# Side-chain swaps in a minibinder against a bacterial peptidase A2 domain

A surface that mixes exposed hydrophobic side chains with acids and bases poses a double problem: a binder has to cover the nonpolar parts without cutting nearby charges off from water or a partner. Such a site, on a bacterial peptidase A2 domain-containing protein, was the target of a 64-residue minibinder. The structures and binding outcomes described here were all computed, and none was measured.

Target sequence: MGTFKIGLKVENITDRSHSAIVKNVLVDTGSEYTWLPEAVLRRVKIAVEKKDVPFVMANGQKITRSLGFALIRVGQAFTVDEVVFAQPGDLQLLGARTLEGLNLVVNSRDKKLAAAGPIVVA

Starting binder: SNRPMTPEDKRTAAEANRQLDRLEKEARNDDQRFMIQVIRMMLARGFVDKALRVLAILKRRMAQ

Predicted complex (target, then binder):
């Protein structure tokens, strides 16, 4: 299993005075996208950039959700990425795309995120 | 996604960086300057499609 939860900060990309802390976000490299509660994203004024995006959940259920761009901060790392407007009942997930943008890797044994280090090929 | 950059991706990134150079001169606040640098970082790391979509959003906001 190797799953764990973290806090992150979500900010509006064109007005960083709109921001919120989201606690208990599950780190999930099996999810391509980051999922954050719609109520939080609306409070931060994240614009919907795509609607009716299809997803197939782990239980086979087919759903649609909206996407928007947000600035995501984890510790000292930050990136801009698409986030899913999660509805009540959805998990809050920090997904693989966002982890890649943050340049963070999952340490499943220690249940933490660590810097991936410099992107230099010898 | 994070696939290797094609020659077309590299040309597109170069064009986007020229647009960012112009936007940097027009930036009116620290949020705009910060986002310009974030977009440059995304381009440098090969996140070209995402960077272009964020660039389009920034341009719309700066035109307001």

Each mutant carried a single swap in the binder and was compared with the baseline, meaning the best design up to that point.

## The helices over the target's strands

In the starting model, binder helices 2 and 3 lay across the target's strands and adjoining loops. I57V shortened a helix 3 isoleucine that touched target Ile13, Glu49 and Phe69. The swap was predicted to be harmless, and the baseline stayed as it was. Valine reached only Ile13, which suggested that the other contacts at this position contributed little.

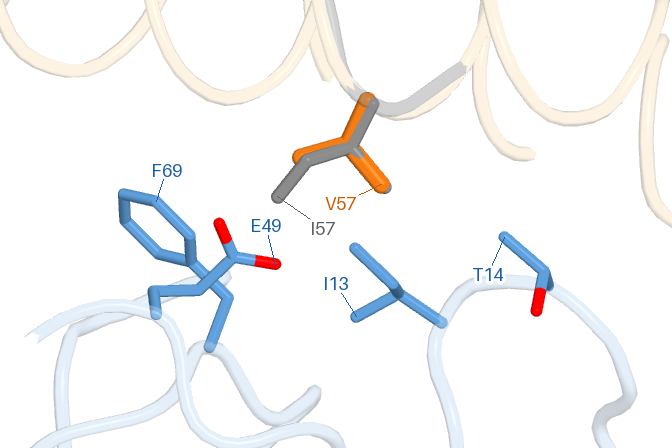
I57V is shown with the old side chain in gray, the new one in orange, and target Ile13, Thr14, Glu49 and Phe69 in blue. Throughout, dashed lines are the polar contacts of just the one model drawn; the text follows the consensus of the predictions, so the two can differ.

One turn away, V54I enlarged a valine resting on target Phe69 and Val80. This mutant came out behind in the prediction. Isoleucine kept the same partners, but binder Met35 lost touch with Val80, so the extra carbon may have disturbed an already close fit.

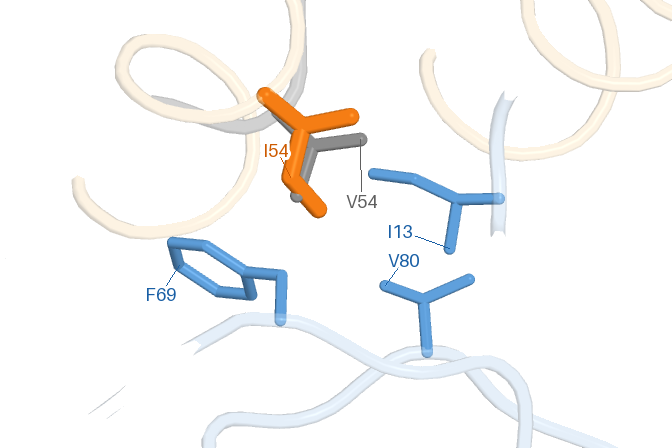
V54I is shown beside target Ile13, Phe69 and Val80.

On helix 2, F34Y added a hydroxyl to a ring that lay against target Arg16, Leu71 and Phe78. The change was predicted to be harmful. Tyrosine formed a hydrogen bond to target Arg73 but left Phe78, and binder Val38 came away from target Val80. The new polar bond apparently did not repay the lost hydrophobic contact.

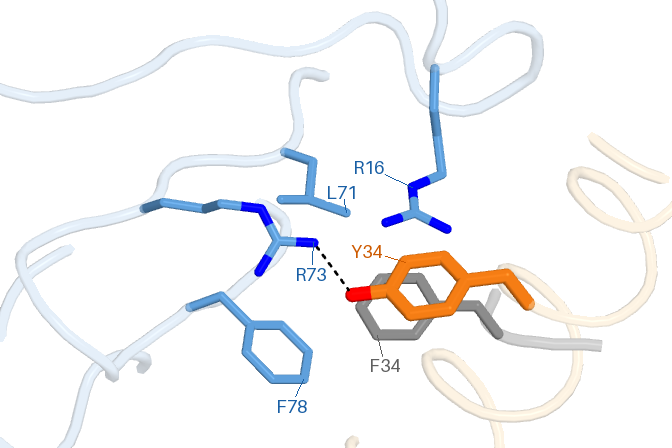
F34Y is shown among target Arg16, Leu71, Arg73 and Phe78.

## Charged positions on helices 2 and 3

K50L replaced a helix 3 lysine that leaned on target Phe69, formed a salt bridge with Asp81 and donated a hydrogen bond to the Val80 backbone. In the prediction, the mutant fell far behind. The binder shifted, leaving leucine against target Phe69, Glu82 and Arg97. Leucine can mimic the hydrocarbon stem of lysine but lacks the charged tip, which probably helped position the helix.

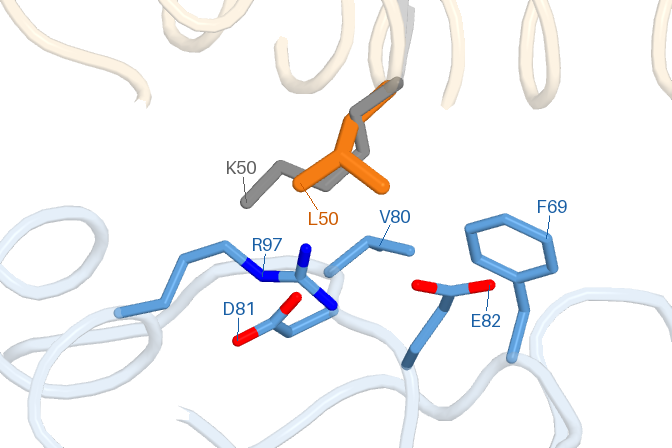
K50L is shown with target Phe69, Val80, Asp81, Glu82 and Arg97.

D31K reversed the charge of a helix 2 aspartate that sat near the like-charged target Asp15 and held target Arg16 through a salt bridge and a hydrogen bond to its backbone. The reversal was predicted to be very harmful. Lysine paired with Asp15 and let go of Arg16, while binder Met35 and Val54 both lost target Val80. The exchange of partners seemed to come at the expense of packing elsewhere.

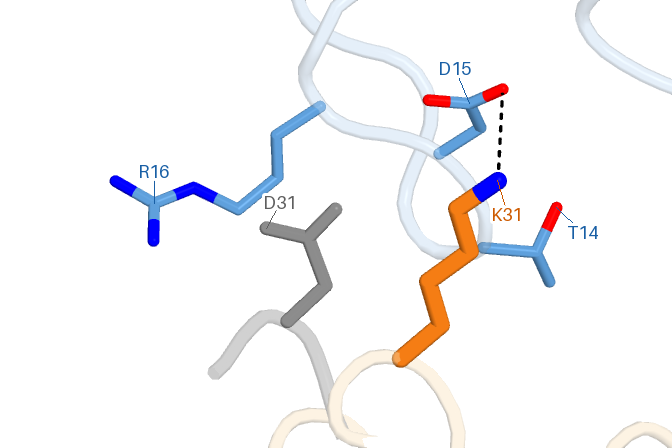
D31K is shown next to target Thr14, Asp15 and Arg16.

D31N turned the same aspartate, the partner of target Arg16, into a neutral amide of similar size. It came out behind in the prediction. Asparagine only grazed Arg16, and the binder adopted a different orientation, possibly because the amide fitted this loop poorly.

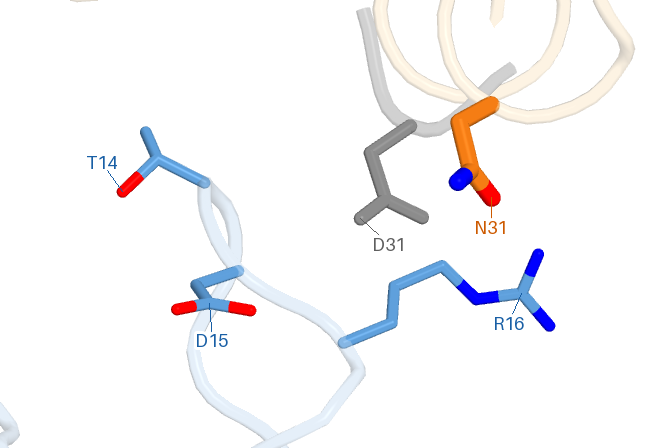
D31N is shown against target Thr14, Asp15 and Arg16.

Toward the end of helix 3, R61K exchanged an arginine touching target Thr14 for another basic residue. The swap was predicted to be helpful and was carried forward into the baseline. Lysine still touched Thr14, and binder Met42 lost its contact with target Val80. Neither observation explained the gain.

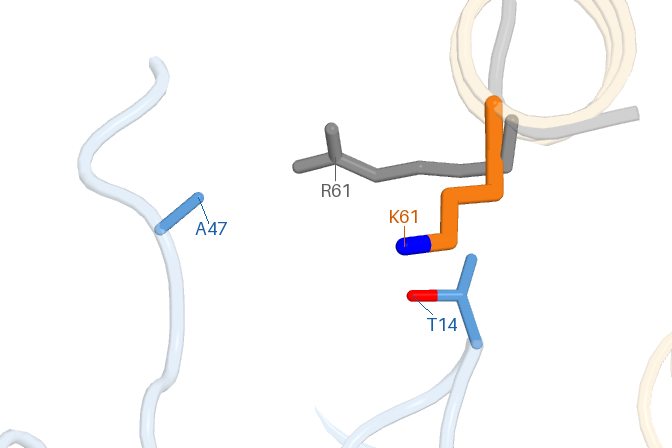
R61K is shown with target Thr14 and Ala47.

R45Y put an aromatic ring in place of a helix 2 arginine that donated hydrogen bonds to the backbone of target Glu100 and Gly101. The mutant came out level in the prediction and was not kept. Tyrosine lay against target Ile119 and Val121 instead, so nonpolar contact may have made up for the polar bonds.

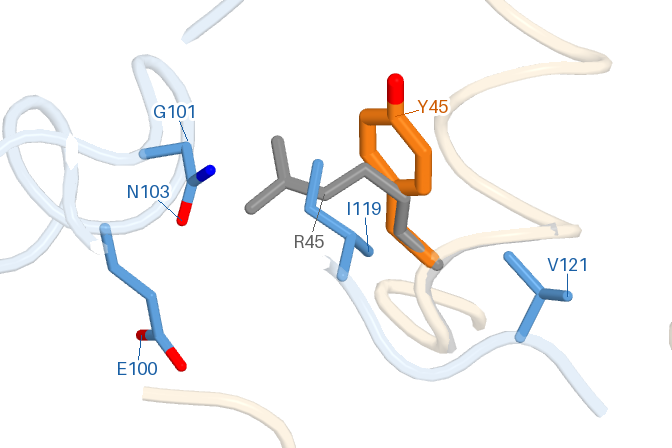
R45Y is shown near target Glu100, Gly101, Asn103, Ile119 and Val121.

## Between the target's Ile13 loop and Asp81

M35L replaced a flexible helix 2 methionine that touched target Ile13 and Val80. This mutant came out ahead in the prediction and became the baseline, which now held both Leu35 and Lys61. Leucine touched only Ile13, while binder Asp31 gained contact with target Thr14. A compact side chain with less freedom to lose may have seated the helix better against this loop.

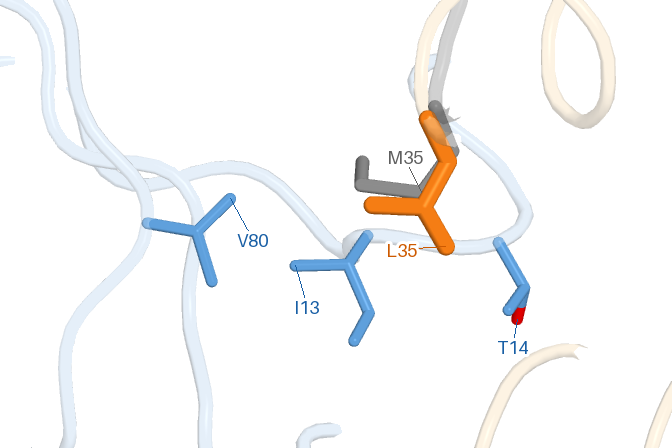
M35L is shown beside target Ile13, Thr14 and Val80.

L35E then placed an acid where that leucine met target Ile13. The predicted effect was harmful. Glutamate found no lasting partner, and the binder moved, bringing its Met41 and Arg45 to target Thr79 and drawing its Asp31 away from target Thr14 and Asp15. The cost of burying a carboxylate against a hydrocarbon side chain was a likely cause.

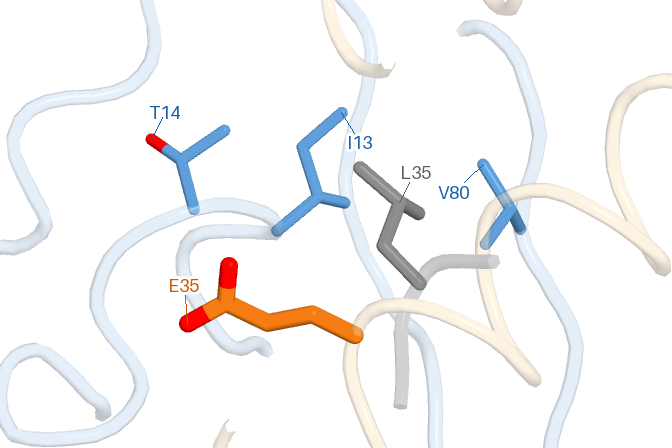
L35E is shown with target Ile13, Thr14 and Val80.

K50F substituted an aromatic ring for the binder lysine that touched target Phe69 and paired with target Asp81, close to the positive target Arg97. The mutant came out far behind in the prediction. The binder could not be placed reliably, so no new contacts could be assigned. As with leucine, hydrophobic bulk seemed unable to replace the salt bridge.

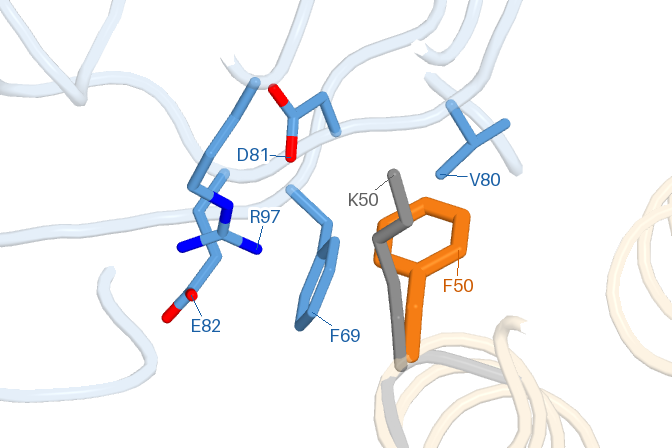
K50F is shown laid onto the earlier design's pose, with target Phe69, Val80, Asp81, Glu82 and Arg97.

D31T introduced a small neutral residue for the aspartate that now touched target Thr14, Asp15 and Arg16. It was predicted to be harmless but was not adopted. Threonine stayed against Thr14 and Arg16, and the binder's N-terminus gained polar contacts, including a salt bridge from Arg3 to target Glu100. The charge at position 31 thus appeared dispensable in this baseline, perhaps because removing it also relieved repulsion from Asp15.

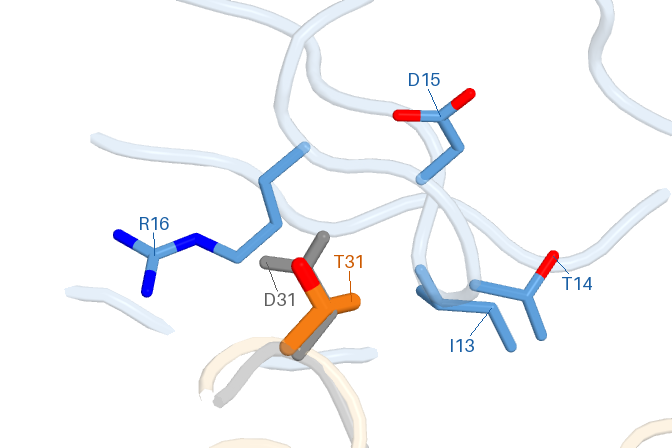
D31T is shown along target Ile13, Thr14, Asp15 and Arg16.

K50Q exchanged the binder lysine at target Phe69 and Asp81 for a polar but uncharged residue. The swap was predicted to be strongly harmful. The binder shifted, and glutamine met target Glu49 and Phe69 with no link to Asp81. Taken with leucine and phenylalanine, this pointed to the positive charge as the feature that mattered.

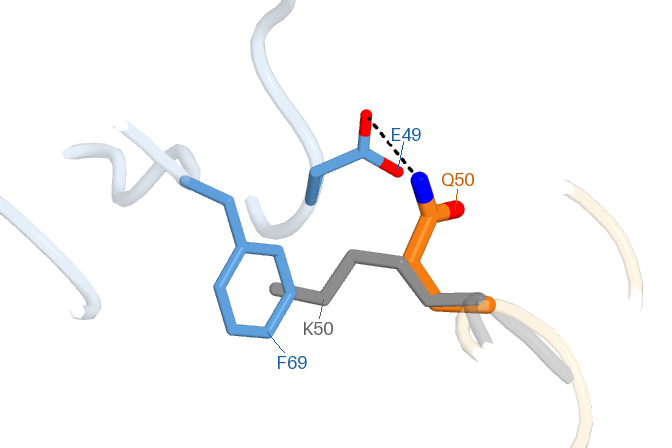
K50Q is shown with the old binder laid onto the new pose, beside target Glu49 and Phe69.

## Helix 2 beside target Arg16

F34I replaced the ring lying against target Arg16, Leu71 and Phe78 with a β-branched aliphatic side chain. The prediction put this mutant behind the baseline. Isoleucine retained only Arg16, presumably because its shape did not reach the hydrophobic residues on the strands.

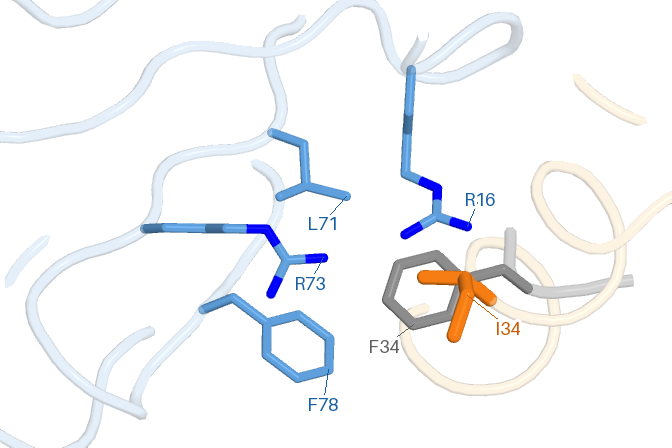
F34I is shown among target Arg16, Leu71, Arg73 and Phe78.

F34L removed the same ring from target Arg16, Leu71 and Phe78, substituting a side chain that branches one carbon farther out. It came out about even in the prediction, and the baseline kept phenylalanine. Leucine held on to Arg16 and Phe78. Since tyrosine and isoleucine had both lost Phe78, reaching that residue seemed to matter more than aromaticity.

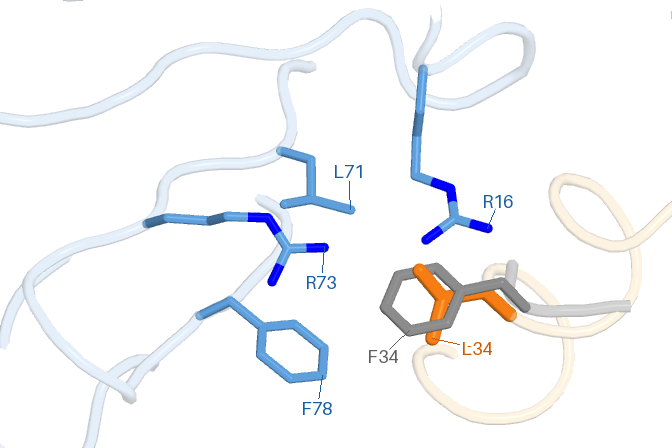
F34L is shown with target Arg16, Leu71, Arg73 and Phe78.

D31P placed proline early in helix 2, where aspartate touched target Thr14 and Asp15 and bonded to Arg16. The swap was predicted to be harmless and was not retained. Proline only brushed target Ile13, Thr14 and Arg16, while binder Asn2 bonded to the backbone of target Val120 and binder Arg3 paired with target Glu100. Proline is often tolerated near the start of a helix, and the N-terminal contacts may have compensated, as they may have for threonine.

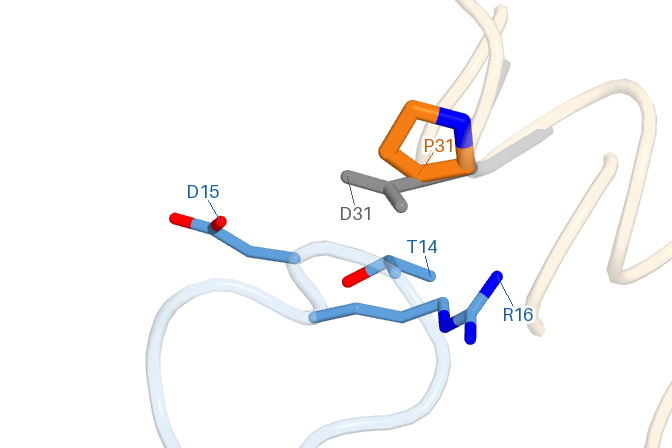
D31P is shown next to target Thr14, Asp15 and Arg16.

## The binder's loops

S1R changed the N-terminal serine, whose backbone formed a hydrogen bond with target Glu100. The mutant came out level in the prediction, leaving the baseline unchanged. Arginine made only marginal contact with Glu100, and the chain end may have been too mobile to support a salt bridge.

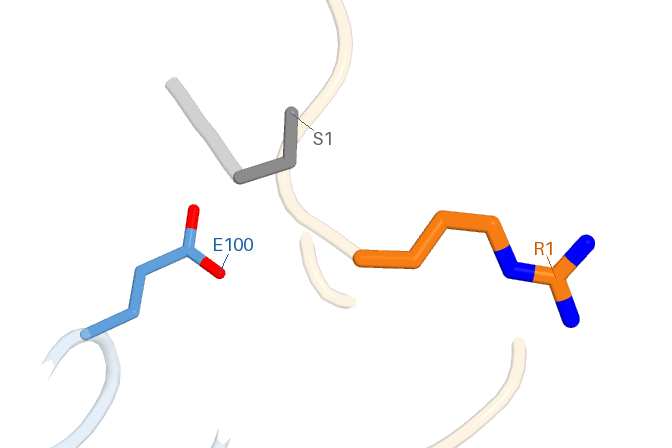
S1R is shown with the old binder laid onto the new pose, near target Glu100.

In the loop between helices 2 and 3, F47N removed a ring that rested on target Glu100 and Gly101. This was predicted to be harmless, though it was not carried forward. Asparagine made no persistent contact with the target, which implied that the ring had gained little from this polar stretch.

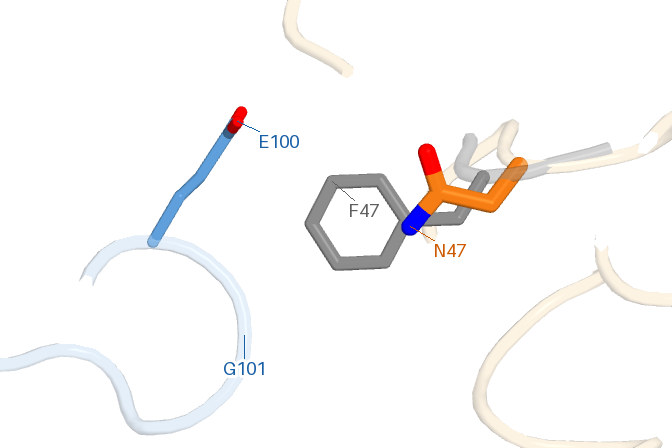
F47N is shown beside target Glu100 and Gly101.

M5W enlarged a methionine in the N-terminal loop that touched target Ala122. The prediction placed it alongside the baseline, which was retained. Tryptophan still touched Ala122, and binder Ala44 gained contacts with target Val121 and Ala122, while binder Met41 lost target Phe78. These changes may have cancelled out.

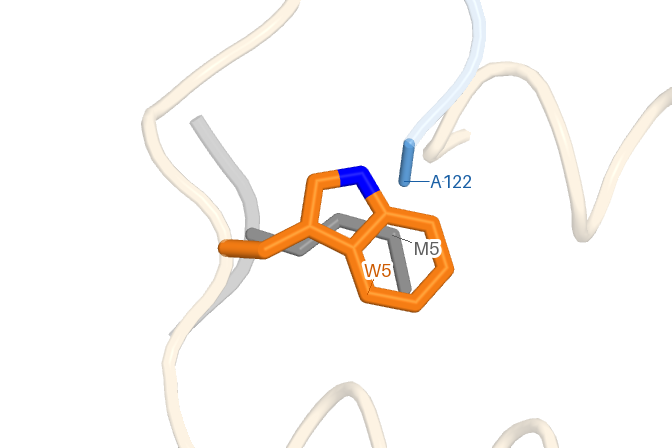
M5W is shown with target Ala122.

## The interface as a whole

The best design of the series carried M35L and R61K. It came out far ahead of the starting binder in the prediction, and its interface was modelled with confidence.

Final binder: SNRPMTPEDKRTAAEANRQLDRLEKEARNDDQRFLIQVIRMMLARGFVDKALRVLAILKRKMAQ

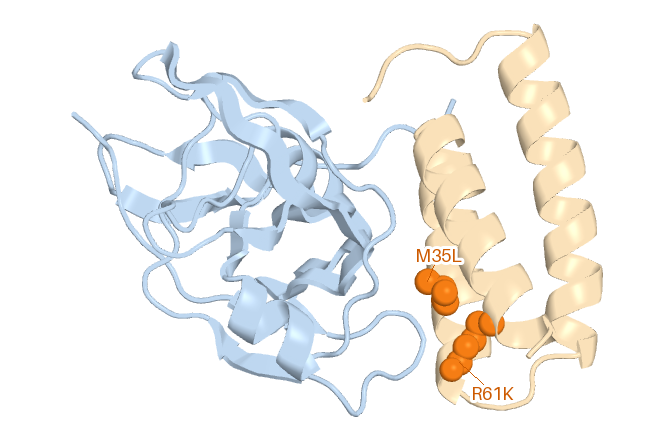
The final complex is shown with the target in pale blue, the binder in pale orange, and the changed side chains, Leu35 and Lys61, as orange spheres.

The predictions favored, above all, a lysine at binder position 50, paired with target Asp81. On helix 2 they favored phenylalanine or leucine at position 34, reaching target Phe78, and leucine at 35 against target Ile13. On helix 3 they preferred valine to isoleucine at 54, over target Phe69 and Val80, and lysine to arginine at 61, for no evident structural reason. Binder position 31 accepted aspartate, threonine or proline, whereas asparagine and especially lysine were disfavored, although those two were tested on an earlier baseline. Positions 1, 5, 45, 47 and 57 each tolerated the one swap tried.

The other changes to avoid, by these predictions, were a neutral residue at 50, an acid at 35, and tyrosine or isoleucine at 34. A new hydrogen bond or salt bridge did not by itself improve predicted binding. The favored designs kept a close hydrophobic fit over the target's strands and Ile13, with the charge pair at target Asp81 intact.